The site on General stress protein 26, from Bacilli, poses a mixed chemical problem. Aromatic and aliphatic side chains from its strands and helices lie among lysines, acidic residues and loop backbone. A binder has to cover the nonpolar surface while leaving the nearby polar groups with either a partner or access to water.

The target sequence, which may be one domain of the protein: MDALQTAKQILDHSNVGTMATVYKGKPHSRYMTFFHDELTLYTATSKDTDKVDELQNNPYTHILIGYDGDGVGDTYLEILGETTVSDDESMKEKVWNEKLEGWFEGPDDPKLVILKISPQSMRVMNKKGQAPQEVTL

The starting design, a minibinder of 78 residues with three helices: GLSPAERAAIRRYIYREAIEIIDELAREEGVTPDNVTLADLRRLASEVVAEVGKDPYAKYFKLTEDEALFLVTFFFNR

Structure prediction before any mutation:
Amino acid sequence: MDALQTAKQILDHSNVGTMATVYKGKPHSRYMTFFHDELTLYTATSKDTDKVDELQNNPYTHILIGYDGDGVGDTYLEILGETTVSDDESMKEKVWNEKLEGWFEGPDDPKLVILKISPQSMRVMNKKGQAPQEVTL
Amino acid sequence: GLSPAERAAIRRYIYREAIEIIDELAREEGVTPDNVTLADLRRLASEVVAEVGKDPYAKYFKLTEDEALFLVTFFFNR
Repeated sequence: MDALQTAKQILDHSNVGTMATVYKGKPHSRYMTFFHDELTLYTATSKDTDKVDELQNNPYTHILIGYDGDGVGDTYLEILGETTVSDDESMKEKVWNEKLEGWFEGPDDPKLVILKISPQSMRVMNKKGQAPQEVTL
Repeated sequence: GLSPAERAAIRRYIYREAIEIIDELAREEGVTPDNVTLADLRRLASEVVAEVGKDPYAKYFKLTEDEALFLVTFFFNR
């Protein structure tokens, strides 16, 4: 299976990953839940969070997704991305999921923003017997 | 049966109850945005499913482990 097909499989079966942002020259990371459309990632968050401020200052992010803690051969995806913070109603409706009802009143909630993560590079990591594989974007 | 509106209301109620349980469990276990691990997220998700299952309304909407993991992860994503 080639790197592109592997990346799509990882994104189809893994929603939780880490997202690194930069604050005053230092990295900050947290676990987040991602949605995807092809190889573009999206995540919903509240506009009043530290990560939104950090990304508005420096839009670059680094994501690891798909590692389940099983060690060697537990293949995961590494993504270097550029993030757009959007409060567009159409973007909110595109990403809206019923699980967000725990946190937001609906897709038109003024606190809801969408982080659109456009990949700049993507690699399939930790595939047994193989070096990291670049995904053609 | 329940109407679509009643089902949606119960789902929202169960999600909101789950979030309150996450808050309590996180405090009790000393899990914070600064120290949370993937293992913590998965453990909390399982505990939340168990605790929410005790709610009288759980028979109308059963919270899954995947849904609980989503709520737990979102709780910590600062």

Nothing here is measured: both the structures and the binding changes come from a prediction model's assessment of each variant's interface. Each round mutates the incumbent, the best design so far, and is compared with it.

## Round 1: R11Y, F74I, R78N

With R11Y in helix 1, F74I in helix 3 and R78N at the C-terminus, predicted binding is weaker. In the starting design, binder R11 forms a salt bridge with target E101, F74 nestles among target A44, T45, L100, W103 and F104, and R78 pairs its backbone with that of target K51. The variant cannot be placed reliably, so which loss matters is unclear. The starting design stays.

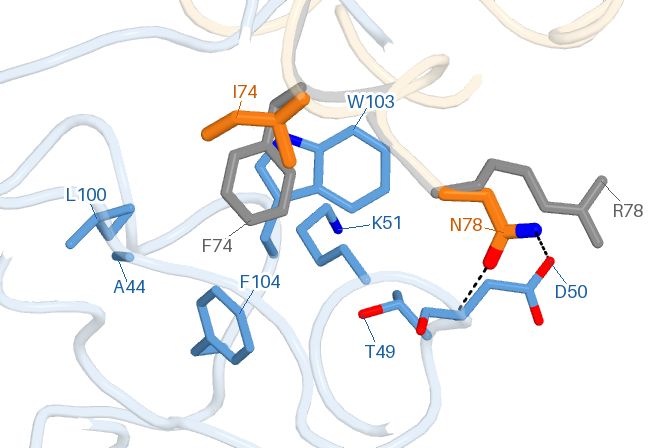
R78N and F74I near target A44, K51, W103 and F104, with old side chains in gray, new ones in orange and target residues in blue. Each close-up shows one of several predicted models, with close polar atoms joined by dashes; the discussion ignores those that don't recur across predictions.

## Round 2: F70Q

F70Q, in helix 3, leaves predicted affinity about level. The phenylalanine lies against target T33, F35, K99 and L100, whereas glutamine hydrogen bonds to target N15 and stays on T33, adding a hydrogen bond there that involves backbone. Elsewhere, some packing against target E98, K99 and G102 disappears. New polar bonds may offset the lost nonpolar contact, and the mutation is not kept.

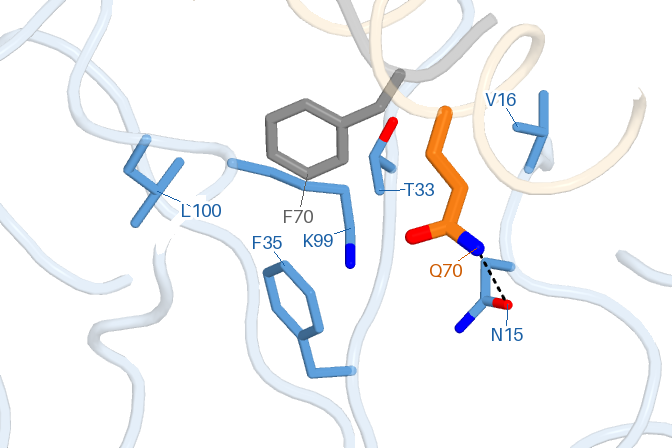
F70Q with target N15, T33, F35, K99 and L100.

## Round 3: T73I

Predicted affinity rises with T73I in helix 3. Threonine touches target Y31 and M32; isoleucine keeps both and reaches V16 as well. Replacing a hydroxyl with a larger hydrocarbon group probably suits this nonpolar patch on the target's strands. Binder N77 also gains a hydrogen bond to target K51, although binder L69, F70 and F74 each give up some packing. This variant becomes the incumbent.

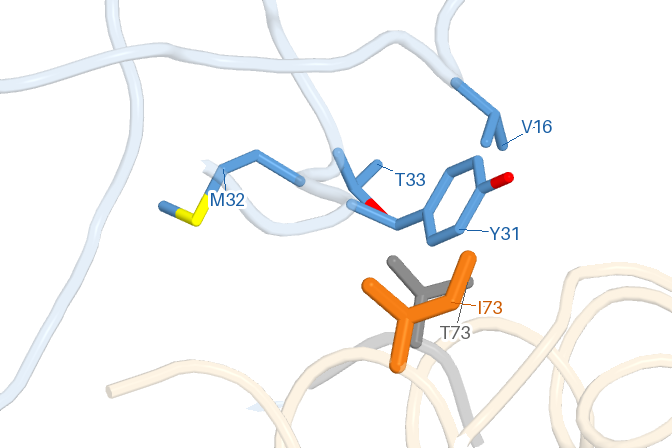
T73I beside target V16, Y31, M32 and T33.

## Round 4: L71R, F74H

Combining L71R and F74H in helix 3 makes predicted binding much weaker. In the incumbent, L71 only grazes target K99 and W103, while F74 sits against target T45, L100, W103 and F104. The model finds no dependable arrangement for the variant. Histidine may be too polar for that pocket, and arginine may be repelled by target K99, but the effects cannot be separated. Neither mutation is kept.

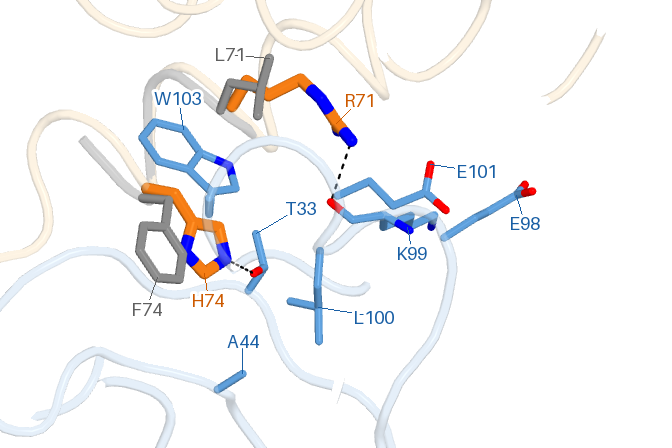
F74H and L71R near target A44, K99, L100 and W103.

## Round 5: R16V, F70Q, F75N

R16V in helix 1 joins F70Q and F75N in helix 3, and predicted affinity falls sharply. Binder R16 normally bonds to the backbone of target E101 and pairs with E105, while binder F75 leans on target W103. The new complex is too uncertain to read. Since F70Q alone is tolerated in the starting design, suspicion falls on the other mutations or on the combination. The incumbent stands.

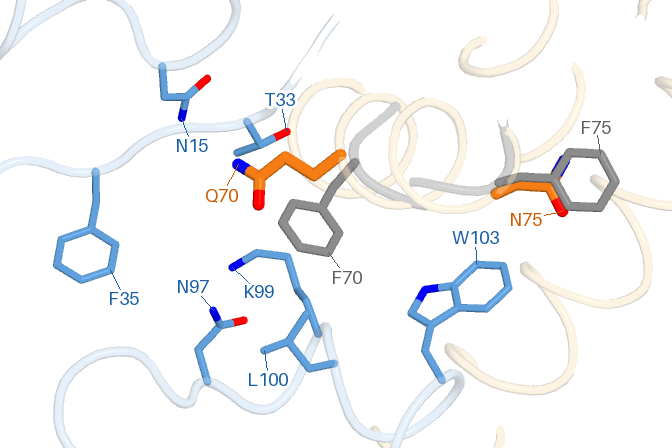
F70Q and F75N with target N15, T33, F35, K99 and W103.

## Round 6: F74I, R78W

Predicted binding is far weaker when F74I in helix 3 is paired with terminal R78W, and both are dropped. The incumbent's F74 meets the rings of target W103 and F104, and its R78 backbone bonds to target D50 and K51. No trustworthy pose emerges for the variant. F74I is shared with round 1, hinting that a branched side chain replaces the flat ring poorly, though residue 78 changes both times.

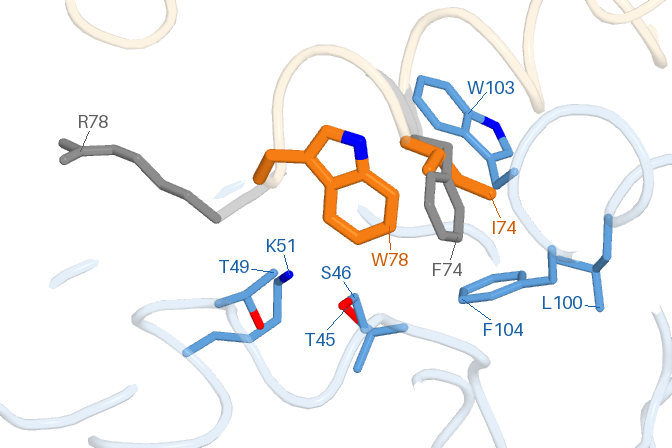
R78W and F74I near target T45, K51, W103 and F104.

## Round 7: I19V, F70Y, N77L

I19V in helix 1, F70Y in helix 3 and N77L in the tail together bring a large fall in predicted affinity. Before mutation, I19 covers target G102 and W103, F70 touches target T33, K99 and L100, and N77 hydrogen bonds to target K51. A leucine side chain cannot make that bond, valine shortens the reach, and tyrosine adds a hydroxyl to accommodate. Without a credible model of the complex, any of these could be responsible. None carries forward.

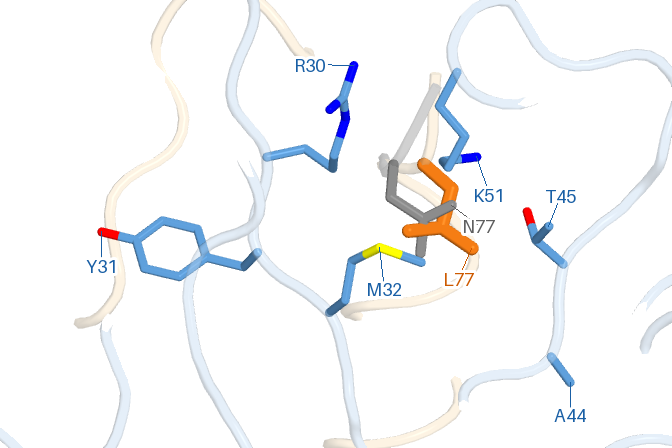
N77L among target R30, Y31, M32 and K51.

## Round 8: L38F, F70L

L38F in helix 2 and F70L in helix 3 leave predicted binding much weaker, so the incumbent holds. Binder L38 rests on target Y31, and F70 spans target T33, K99 and L100; where their replacements lie is unresolved. A bulkier residue 38 might crowd Y31. Losing the ring at 70 is an incomplete explanation, given that glutamine is tolerated there in round 2.

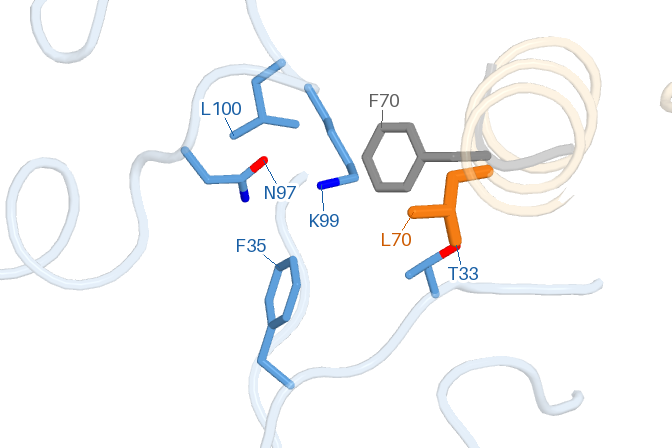
F70L with target T33, F35, K99 and L100.

## Round 9: R11N, I73V

Predicted affinity falls with R11N in helix 1 and I73V in helix 3. Asparagine hydrogen bonds to target E98 but gives up arginine's salt bridges to E98 and E101. Valine still touches target V16, Y31 and M32, with less bulk. Nearby, binder R12 gains a salt bridge as R16 loses its own. Reduced charge pairing, looser packing or both may account for the result, and the variant is set aside.

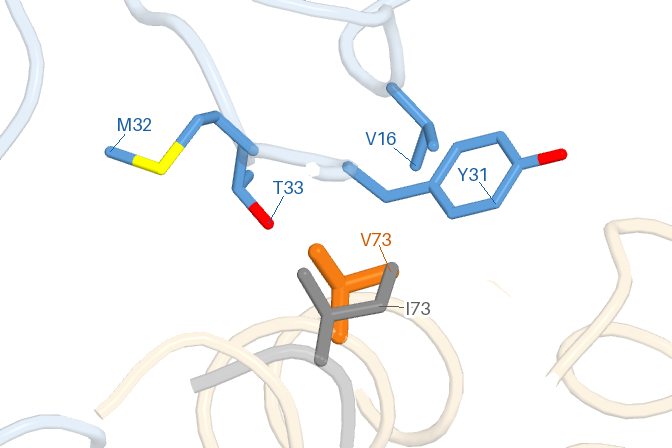
I73V beside target V16, Y31, M32 and T33.

## Round 10: R12V, L71H

R12V in helix 1 and L71H in helix 3 make predicted binding much stronger. Both original residues only skim the target. Valine now settles against target E101, while histidine lies against target K99 and W103 and hydrogen bonds to the tryptophan. A compact ring with polar nitrogens plausibly suits this partly aromatic, partly charged spot, although the gain belongs to the pair. Both mutations enter the incumbent, alongside T73I.

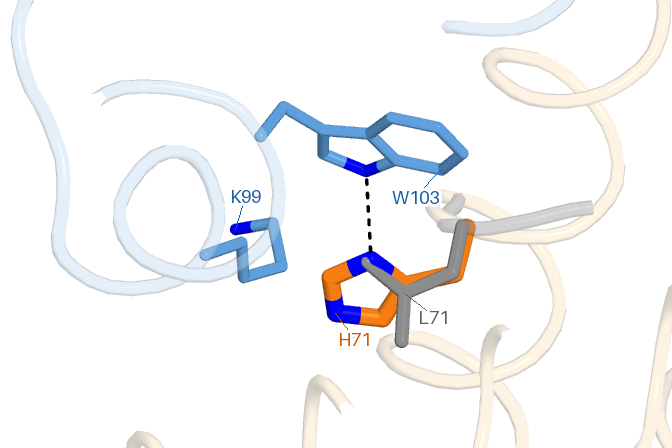
L71H next to target K99 and W103.

## Round 11: F75P

With F75P in helix 3, predicted affinity falls steeply. Proline touches target W103 just as phenylalanine does, so the contact at this position explains little, though binder R16 loses its bond to the backbone of target E101. Proline offers less surface and lacks an amide hydrogen, so it may unsettle the helix end beside binder F74. The phenylalanine stays.

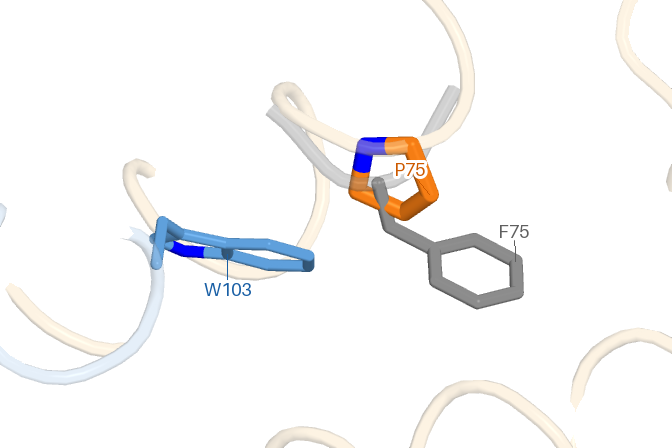
F75P next to target W103.

## Round 12: E51L

Predicted binding is essentially unchanged by E51L in the binder's helix 2. Neither glutamate nor leucine makes lasting contact with the target, which probably explains why removing the charge matters so little. The incumbent keeps its glutamate.

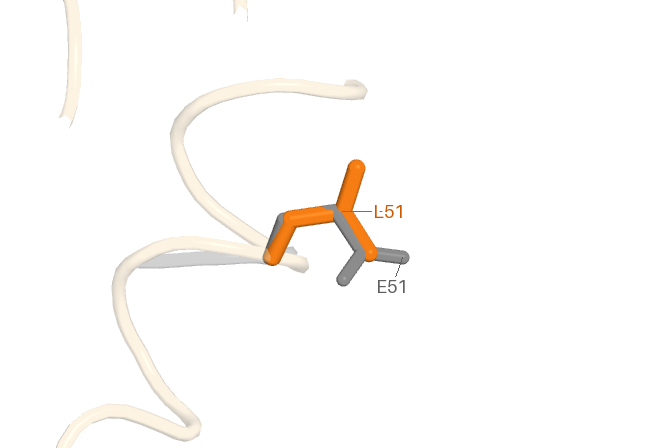
E51L on the binder, with no target residue near enough to be drawn.

## Round 13: V12R, D34S, R42K

V12R in helix 1, D34S in a loop and R42K in helix 2 arrive together, and predicted affinity rises. The restored R12 touches target E101 and forms a salt bridge with E105. K42 retains the hydrogen bond to the backbone of target D68 but loses arginine's salt bridge and packing there, while binder L38 gains contact with D68. Residue 34 has no stable contact in either form.

Better charge pairing with the acidic target surface is a possible cause, but no mutation is isolated. All three carry forward. Valine at 12 appears dispensable, which points indirectly to H71 as a contributor in round 10.

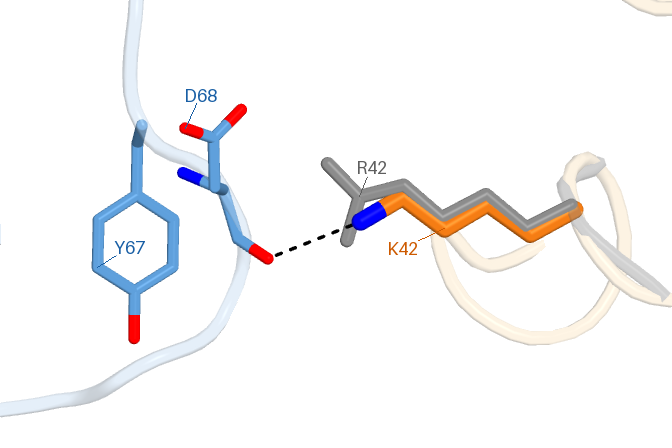
R42K near target Y67 and D68.

## Round 14: F74Q

On its own, F74Q in helix 3 weakens predicted binding. Phenylalanine contacts target T45, W103 and F104, whereas glutamine keeps only W103. The binder's tail is also affected, with N77 losing a hydrogen bond to target K51 and R78 its backbone pairing with target D50. The ring seems both to fill the pocket and to help position the tail, and it is retained.

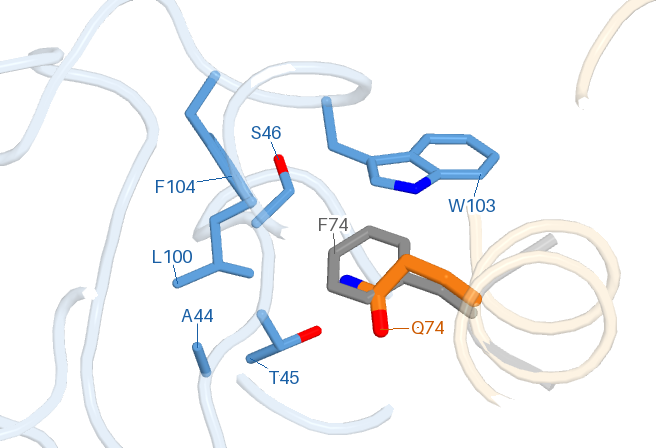
F74Q among target A44, T45, W103 and F104.

## Round 15: I73T

I73T returns this helix 3 position to its starting residue, and predicted affinity falls. Isoleucine covers target V16, Y31, M32 and T33; threonine reaches only Y31 and M32. Binder L69 regains target V16, apparently without compensating, and binder N77 loses a hydrogen bond to target K51. This mirrors round 3 in a different background and supports keeping isoleucine, which stays.

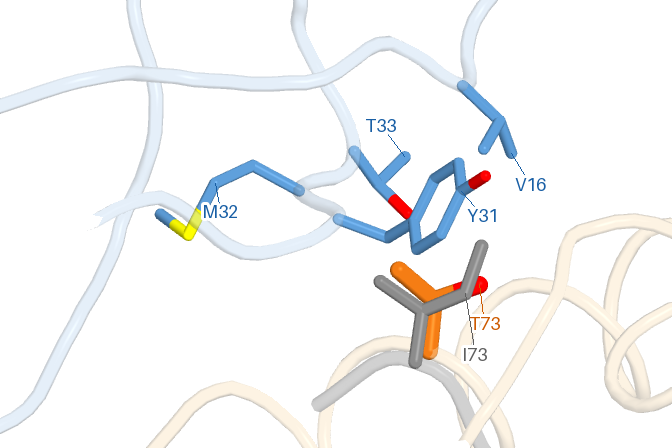
I73T beside target V16, Y31, M32 and T33.

## Round 16: R78P

Predicted binding is weaker with R78P at the C-terminus. The arginine bonds backbone to backbone with target D50 and K51, while the proline variant makes backbone hydrogen bonds to target T45 and K51 instead. Far along the chain, binder R16 loses its hold on target E101, G102 and E105. Proline's constrained backbone may reseat the tail and shift the whole binder. The mutation is discarded.

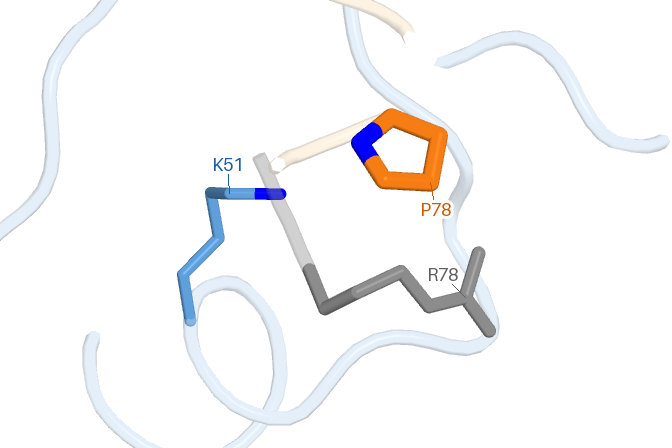
R78P near target K51, with the old binder laid onto the new pose.

## Round 17: F74R

F74R in helix 3 produces a large fall in predicted affinity. Arginine still lies against target W103 and F104, and trades contact with T45 for a hydrogen bond to the backbone of A44. However, binder R78 loses its backbone pairing with target D50 and K51. The new bond probably cannot repay the cost of placing a charge in a largely nonpolar pocket and loosening the tail. The incumbent is unchanged.

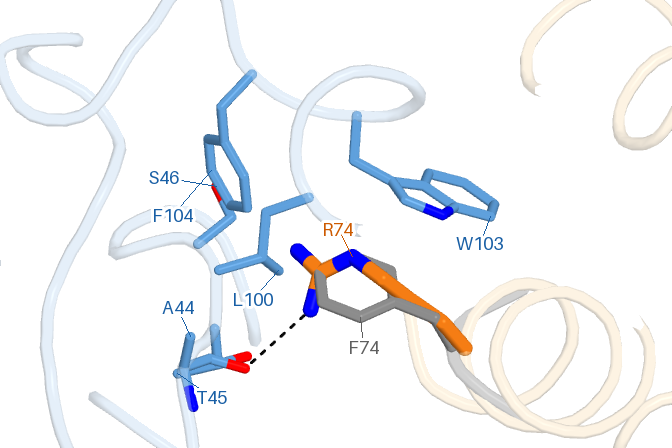
F74R among target A44, T45, W103 and F104.

## Round 18: F74R, R78Y

When F74R is accompanied by terminal R78Y, predicted binding is far weaker than the incumbent's. R74 again touches target W103 and F104 without T45. Y78 rests against target H28 and D50 and makes a backbone hydrogen bond to R30, replacing the earlier pairing with D50 and K51. Binder K42 gains a salt bridge to target D68. These additions apparently do not offset a charge in the pocket, and neither mutation is adopted.

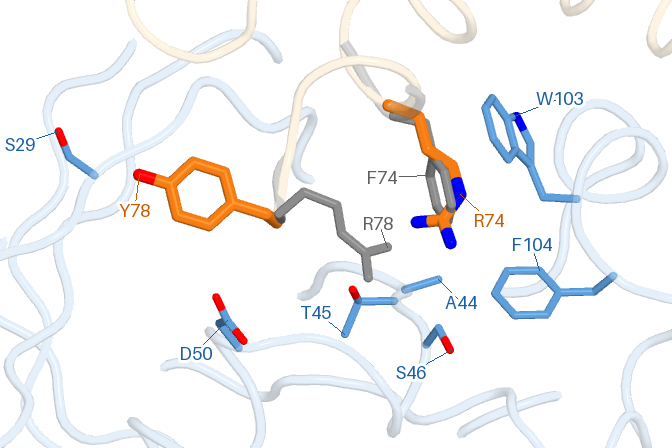
R78Y and F74R with target S29, D50, W103 and F104.

## Round 19: R12Y, Y15I, I73K

Predicted affinity falls heavily with R12Y and Y15I in helix 1 plus I73K in helix 3. These remove the charge that pairs with target E105, the ring lying along target E98 and K99, and the isoleucine covering target V16, Y31, M32 and T33. Lysine seems ill suited to that nonpolar patch, but the variant has no convincing pose and the cause remains open. The incumbent is retained.

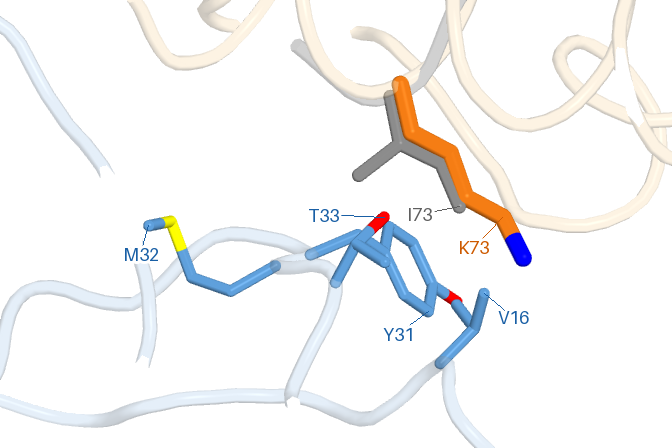
I73K beside target V16, Y31, M32 and T33.

## What the target wants

The best design overall is the incumbent from round 13. It differs from the start by D34S, R42K, L71H and T73I, its interface is modelled with confidence, and its predicted binding is much stronger.

The final sequence: GLSPAERAAIRRYIYREAIEIIDELAREEGVTPSNVTLADLKRLASEVVAEVGKDPYAKYFKLTEDEALFHVIFFFNR

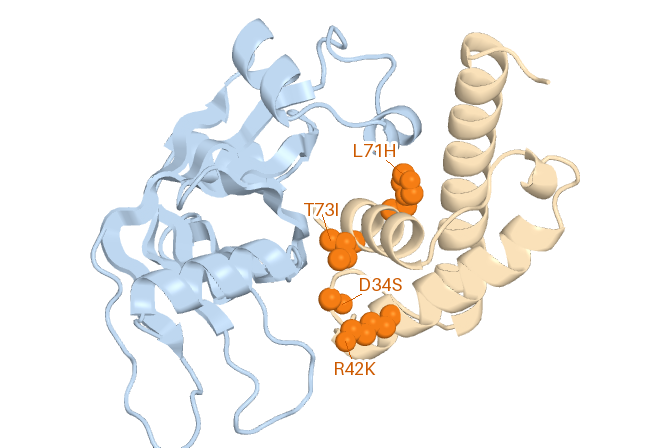
The whole final complex, with the target in pale blue, the binder in pale orange and side chains that differ from the start as orange spheres.

The predictions favor an interface centred on the binder's helix 3. The clearest preferences, each backed by single mutations, are isoleucine at 73 over target V16, Y31 and M32, and phenylalanine at 74 against target W103 and F104. Binder H71 and F75 also engage target W103, the histidine through a hydrogen bond, although its benefit is never tested alone. Position 70 accepts glutamine in the starting background, with no gain.

Around this core, the favored design sets arginines 11, 12 and 16 against target E98, E101 and E105, with binder Y15 and I19 supplying packing. Its helix 2 leucines, 38 and 41, cover target Y31, and K42 bonds to the backbone of target D68. In the tail, the polar N77 and the backbone of residue 78 hold the target around D50 and K51. Most of this outer evidence comes from combined mutations or contacts alone, so it is less certain.

The predictions argue against polar or charged replacements at 74, threonine at 73, and proline at 75 or 78. They favor adding hydrogen bonds and salt bridges around the nonpolar core while keeping I73 and F74 in place.